The target is a putative thioesterase superfamily protein from Pseudodesulfovibrio.

Target sequence: MRQTIPNPFEDGECFFCGPSNEDGLKLEFFYDAEREEVSCDYVPERRFQGQGTVFHGGMQMGLLDEAMWWAGYAVTGIMQAVTVGAKFRFLRPVFIGKPVRIFCKVKKFEGNSIKLAGWIENAEGRKCTAVRGEFRVIGDDRYAQVVRGE

Starting minibinder sequence: SPFEIVKAIILAFHDLVAEDGKALTRKEARRSRRALRRLARTLLRKGLISIEEKIELHQLINEWKATYKRQNGISEDDDDDDDDDDDLSDGN

Predicted complex (target, then binder):
């Protein structure tokens, strides 16, 4: 059974998960303790259309990047991690109006490096998009410089 | 409750190293943190604590780790310390 992961951010303005962003997606992420993975449900909106009725690949990358952060947070408790890099593979089209589920799990946490694998499944349970990514844990002073631009 | 018991243990370790950074060797501190992280994960899987409680326990362990490093002159960037590798290698 999945549990909702409480959103730890006070400002609520993230485009993907922020509850206060009027233009945002207000996504909720869940943790499955048996599978040790996070998941999120989403129905691609027309405003994010790519070619034809295909859900824009850039939006898929954004959803997966967000899921990677949540997976790292759920497993490690660490909020202060930033994306270093990611490799995406687009395997099957994802369509506007057709529900998807985004998954992510931590593959390795060693030192300040969190390595993650994420994927998007269509309603038929088929993998449409995959990512392997890396986040880096940063110290409080360095994190403040990054998020405030100092 | 299982959450409160584990939390109390973590806080006791934190207080110990805050008062005396040499109370535990680096290896003892790492092993203790790994064991407590594994316990929290197990309690979550068994439904004895929530994901919110599990995250809080990990955050408290992270705070203890940071205090231990400061007390012992160990850099925050030293990445050979107690990783959560055991959590990730359990066959997922």
């Amino acid at each position: 059974m999945r549990q909702t992961i409480p959103n730890p951010f006070e400002d609520g303005e993230c485009f993907f998960c922020g509850p206060s962003n009027e233009d945002g997606l207000k996504l909720e992420f869940f943790y499955d303790a048996e599978r040790e993975e996070v998941s999120c449900d989403y129905v691609p909106e027309r405003r994010f259309q790519g070619q034809g009725t295909v859900f824009h690949g850039g939006m898929q990358m954004g959803l997966l990047d967000e899921a990677m952060w949540w997976a790292g947070y759920a497993v490690t408790g660490i909020m202060q991690a930033v994306t270093v890099g990611a490799k995406f593979r687009f395997l099957r089209p994802v369509f506007i109006g057709k529900p998807v589920r985004i998954f992510c799990k931590v593959k390795k946490f060693e030192g300040n490096s969190i390595k993650l694998a994420g994927w998007i499944e269509n309603a038929e349970g088929r993998k449409c998009t995959a990512v392997r990514g890396e986040f880096r844990v940063i110290g409080d002073d360095r994190y403040a410089q990054v998020v405030r631009g100092e | 409750s299982p959450f409160e018991i584990v939390k109390a243990i973590i806080l006791a370790f934190h207080d110990l190293v805050a008062e005396d950074g040499k109370a535990l060797t680096r290896k003892e501190a790492r092993r203790s943190r790994r064991a407590l992280r594994r316990l929290a994960r197990t309690l979550l899987r068994k439904g004895l604590i929530s994901i919110e409680e599990k995250i809080e326990l990990h955050q408290l362990i992270n705070e203890w780790k940071a205090t231990y490093k400061r007390q012992n002159g160990i850099s925050e960037d030293d990445d050979d310390d107690d990783d959560d590798d055991d959590d990730l290698s359990d066959g997922n």

All structures and binding outcomes described here come from computational prediction and have not been measured.

What happens when the starting binder takes Q59F in helix 3 and D83W in helix 4?

Result: The pair is predicted to destabilize the complex severely, and the starting design remains the incumbent. Q59 lies against the target's G77 and hydrogen-bonds to its backbone, while D83 only grazes the target's F109. The candidate cannot be placed reliably, so its new contacts are unknown. Phenylalanine cannot make glutamine's hydrogen bond, but either bulky ring could be responsible.

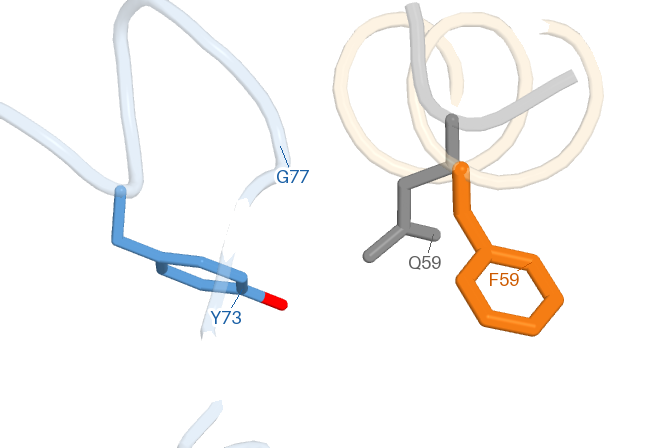
Q59F is shown near target Y73 and G77, with the old side chain in gray, the new one in orange and target residues in blue. Throughout, dashed lines are the polar contacts of just the one model drawn; the discussion ignores those that don't recur across predictions.

How does the binder fare with two acids turned into leucines, E76L in a loop and D84L in helix 4?

Result: Predicted affinity stays about level, and neither substitution is kept. Binder position 76 goes from brushing target N112 and G139 to making no lasting contact. L84 keeps the aspartate's contact with target F109 and also reaches T76, but the binder's H58 loses its own contact with that threonine. The gain and loss may cancel.

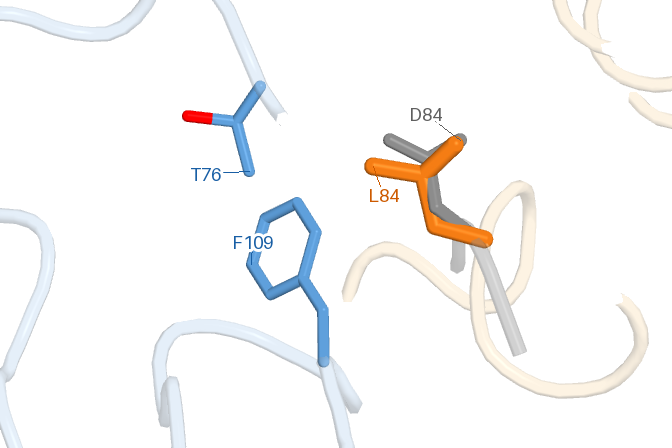
D84L is shown with target T76 and F109.

What follows from R45K in helix 2 together with H58F in helix 3?

Result: This candidate is expected to be a stronger binder and becomes the incumbent. Where R45 only skims target A33, K45 rests against A33 and E36 and forms a salt bridge with E36, replacing one made by the binder's R41. F58 extends the histidine's contact with target T76 to V75, plausibly because a nonpolar ring suits their methyl groups. The binder's G91 also gains a backbone hydrogen bond to target K107. Either substitution, or both, could account for the improvement.

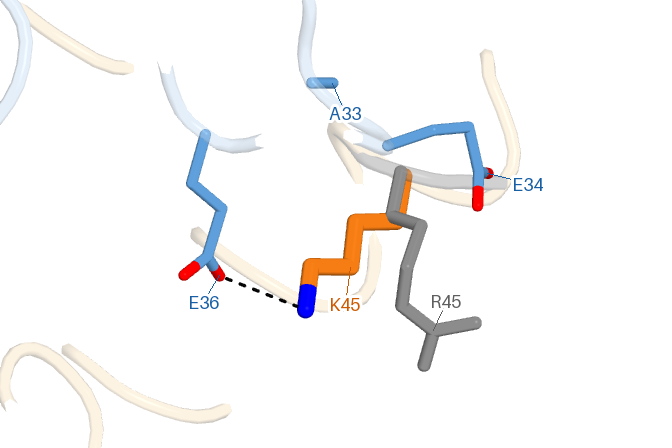
R45K is shown with target A33, E34 and E36.

Now suppose the incumbent receives L44F in helix 2 and F58L in helix 3. How does it compare?

Result: Predicted affinity falls sharply, and the incumbent stays. F44 touches target Y31 and A33 just as leucine does, but binder K45 loses its packing against A33 and E36, and binder I51 loses target I5. L58 holds target T76 but no longer reaches V75, although binder R41 gains a hydrogen bond to the V75 backbone. The larger residue at 44 may displace its neighbors, while the smaller one at 58 covers less surface.

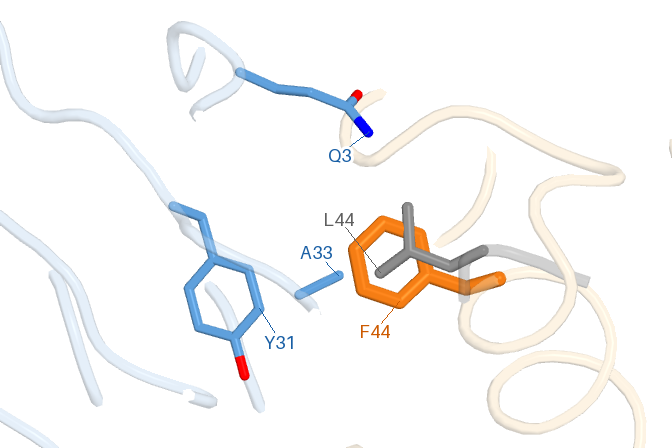
L44F is shown with target Q3, Y31 and A33.

What is the effect of L44Y in helix 2, paired with D84T in helix 4?

Result: The combination is expected to hurt badly and is set aside. In the incumbent, D84 sits near the like charge of target E110. T84 removes that repulsion, contacts F109 and hydrogen-bonds to its backbone, all of which looks favorable. Y44 retains target Y31 and A33, yet binder K45 and I51 lose the same contacts as with F44. This repetition suggests that an aromatic ring fits poorly at 44, though neither candidate tests it alone.

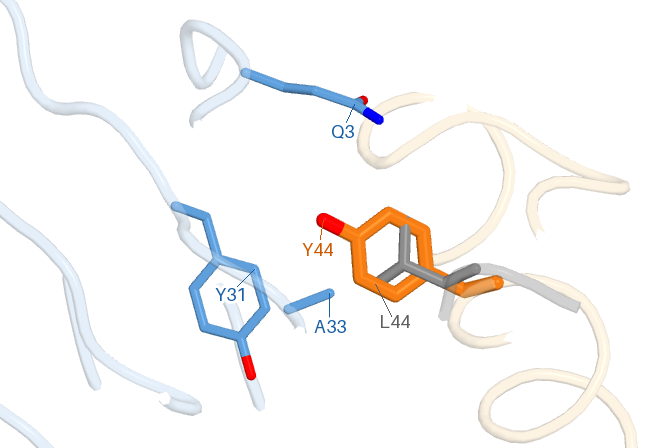
L44Y is shown with target Q3, Y31 and A33.

What if N62G in helix 3 and D87G in helix 4 strip away two side chains?

Result: A weaker binder is expected, so both are dropped. N62 hydrogen-bonds to the backbone of target T76, and D87 has only a marginal contact with target E36. Neither glycine engages the target, and the bond from binder G91 to K107 disappears. Losing the asparagine's bond is a plausible cause, as is glycine's tendency to loosen helices.

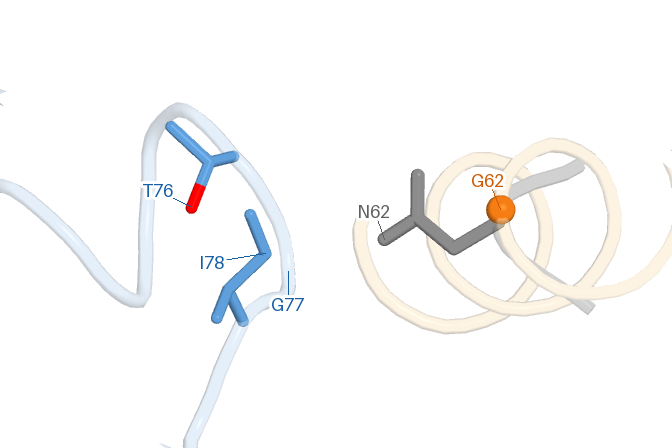
N62G is shown with target T76, G77 and I78.

Does anything change with D87E in helix 4 and S89G in the loop after it?

Result: The predicted stability of the complex is essentially unchanged, and the incumbent holds. D87 and S89 only graze target E36 and K107, respectively, and their replacements make no persistent contact. Binder G91 again loses its bond to K107, this time without evident cost, which suggests that the bond contributes little.

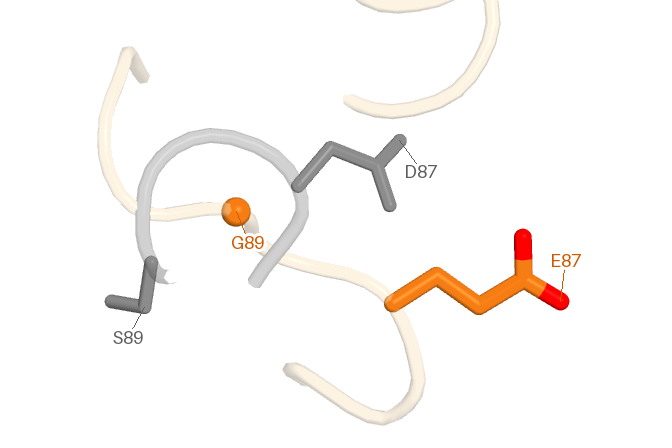
D87E and S89G are shown with the old binder laid onto the new pose, and no target residue is close enough to be drawn.

Where does the design stand after K45R in helix 2 and Q59I in helix 3?

Result: Predicted affinity falls, and the candidate is discarded. Restoring arginine gives up the lysine's packing and its salt bridge with target E36, leaving a faint contact with A33. Positive charge alone is apparently not enough to form that bridge. I59 still lies against target G77 but cannot hydrogen-bond to its backbone, and the G91 bond goes too. Both substituted positions lose a polar interaction, so the cost cannot be assigned to just one.

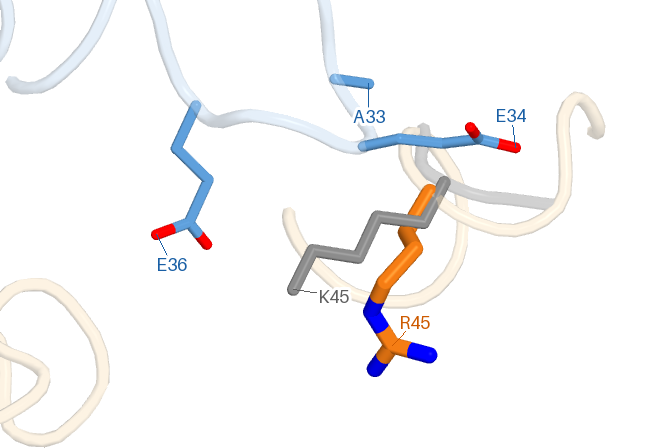
K45R is shown with target A33, E34 and E36.

How does helix 3 respond to K54Y and N62I together?

Result: These substitutions are predicted to destabilize the complex greatly, and neither is carried forward. In the incumbent, K54 hydrogen-bonds to the backbone of target A74 and V75, and N62 to that of T76. The candidate has no dependable modelled position on the target. Isoleucine has no side-chain donor and tyrosine is shaped very differently from lysine, so the pair may undo the binder's grip on this stretch of backbone.

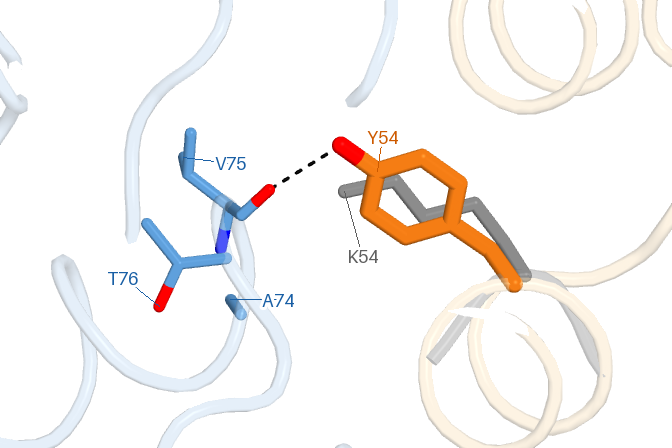
K54Y is shown with target A74, V75 and T76.

What comes of replacing two aspartates in helix 4 through D84N and D87M?

Result: Predicted affinity rises, making this candidate the incumbent. N84 removes the negative charge near target E110, leans against F109 and hydrogen-bonds to the G111 backbone. Position 87, which scarcely met target E36, now lays a methionine across T76 and F109. Binder S89 gains a hydrogen bond to E36, while G91 loses its bond to K107. Less repulsion and more nonpolar contact probably both contribute, although the earlier candidates with L84 and T84 show that removing this charge does not guarantee a gain.

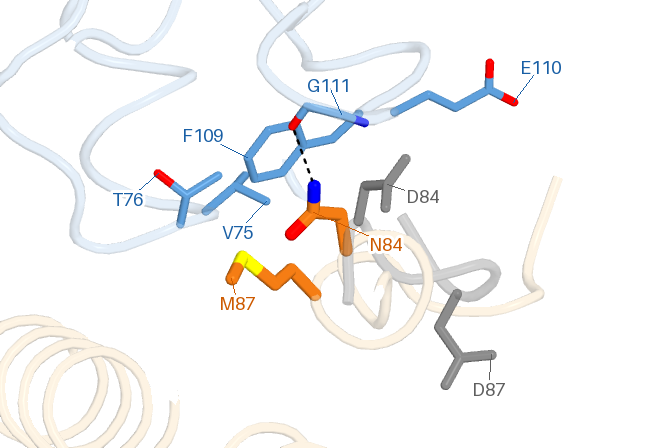
D84N and D87M are shown with target V75, T76, F109, E110 and G111.

What do L88I and S89G do in the binder's terminal loop?

Result: They are expected neither to help nor to hurt appreciably, and are not adopted. I88 keeps the leucine's contacts with target V106 and K108 and adds F109. G89 uses its backbone to replace the serine's hydrogen bond to target E36, which may be why that side chain can be spared.

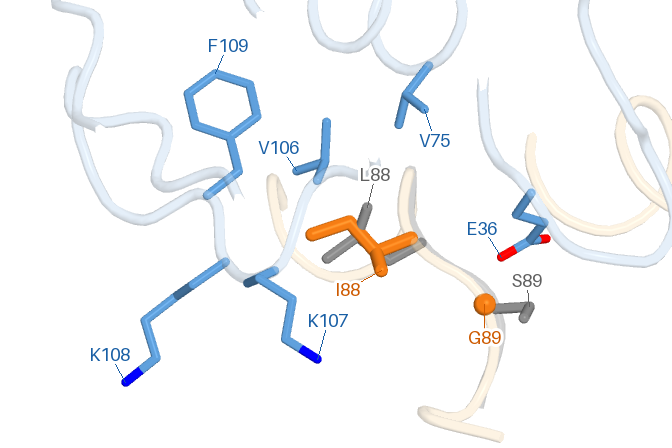
L88I and S89G are shown with target E36, V75 and V106 through F109.

How does the incumbent compare with a candidate carrying F58N in helix 3 and D81P in a loop?

Result: The candidate is expected to bind more weakly, so the incumbent remains. N58 trades the ring's packing against target V75 and T76 for a hydrogen bond to the V75 backbone. Position 81 makes no lasting contact as either residue. Binder R41 regains its salt bridge with target E36 and N84 touches E110, but the hydrogen bonds from D82 to target G111 and from S89 to E36 are lost. Reduced nonpolar coverage at 58 would fit the result with leucine there, though proline may also reshape the loop.

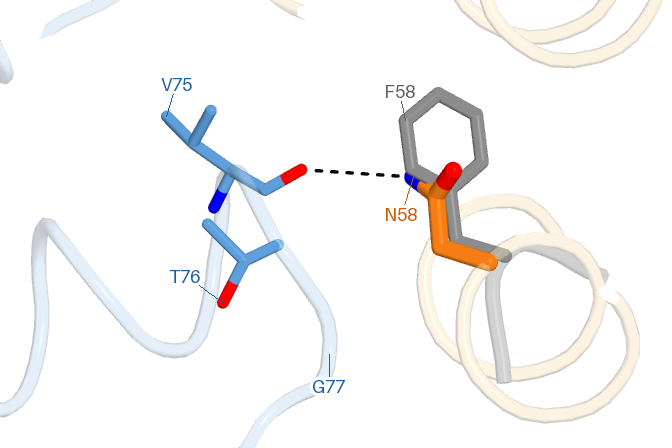
F58N is shown with target V75, T76 and G77.

What about L88I combined with G91D near the binder's C-terminus?

Result: Predicted affinity hardly moves, and the incumbent is retained. I88 again adds target F109 to the contacts with V106 and K108, with no evident benefit. Position 91 stays unengaged as either glycine or aspartate, so the added charge seems to find no partner.

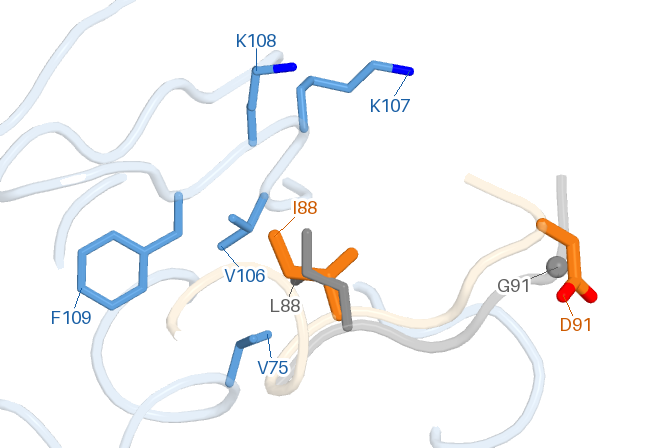
L88I and G91D are shown with target V75 and V106 through F109.

What happens with S50D, in the loop before helix 3, and K54Q, within that helix?

Result: The pair is predicted to destabilize the complex and is left behind. Position 50 only brushes target Q3 before and after. Q54 keeps the backbone hydrogen bond to target A74 but loses the one to V75. Farther off, binder N84 loses its bond to target G111 and M87 its contact with F109. Lysine's longer, charged side chain may be better at bridging neighboring backbone carbonyls, though an effect of the new aspartate cannot be excluded.

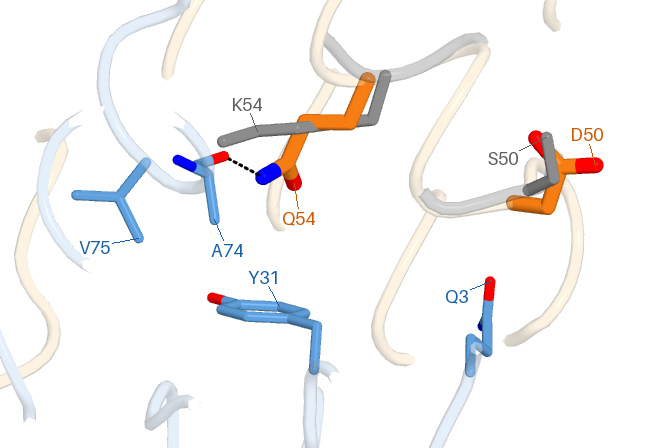
K54Q and S50D are shown with target Q3, Y31, A74 and V75.

What is the outcome of S50T and L88I, both in loops?

Result: The candidate is expected to bind about as well as the incumbent, which stays in place. T50 grazes target Q3 as serine does, and I88 here contacts just V106 and K108, like leucine. All the candidates with I88 come out about even, suggesting that either aliphatic shape suits this spot.

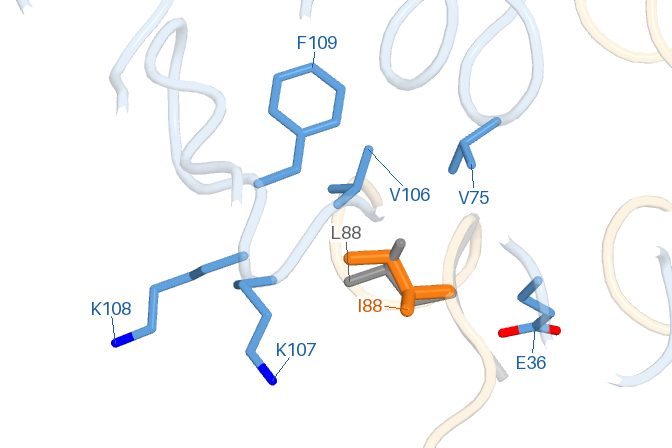
L88I is shown with target E36, V75 and V106 through F109.

The best design overall carries R45K, H58F, D84N and D87M. It has a confidently modelled interface and is predicted to bind more strongly than the starting design.

Final sequence: SPFEIVKAIILAFHDLVAEDGKALTRKEARRSRRALRRLARTLLKKGLISIEEKIELFQLINEWKATYKRQNGISEDDDDDDDNDDMLSDGN

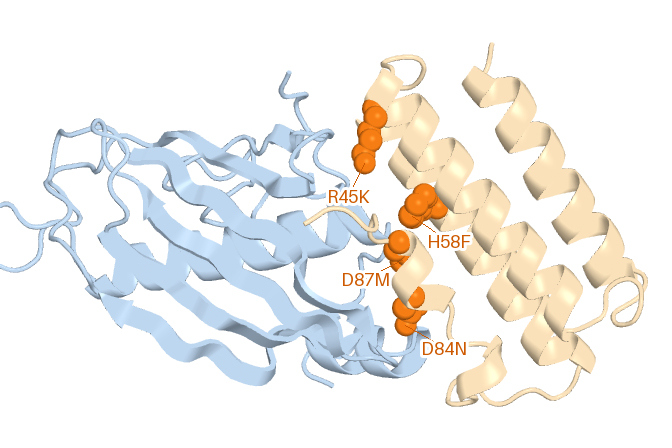
The whole final complex is shown with the target in pale blue, the binder in pale orange and the side chains that differ from the start as orange spheres.

Since the substitutions came in pairs, preferences at single positions are inferences. Along binder helix 3, the predictions favor hydrogen-bond donors facing the target's backbone: K54 for A74 and V75, N62 for T76, and Q59 for G77. Among these, F58 supplies a broad nonpolar ring over target V75 and T76. The binder's I51, E52 and I55, never varied, complete this face against target Q3, I5, P6, Y31, Y73 and A74.

In helix 2, the predictions favor leucine at 44 against target Y31 and A33, and lysine at 45 to pair with E36. In helix 4, they favor a neutral amide at 84 and methionine at 87 around target F109. Position 88 accepts leucine or isoleucine against target V106 and K108, while binder positions 76, 89 and 91 tolerate the changes tried.

The predictions argue against aromatic rings at 44, smaller side chains at 58, replacing the donors at 54, 59 and 62, and leaving a negative charge beside the target's E110.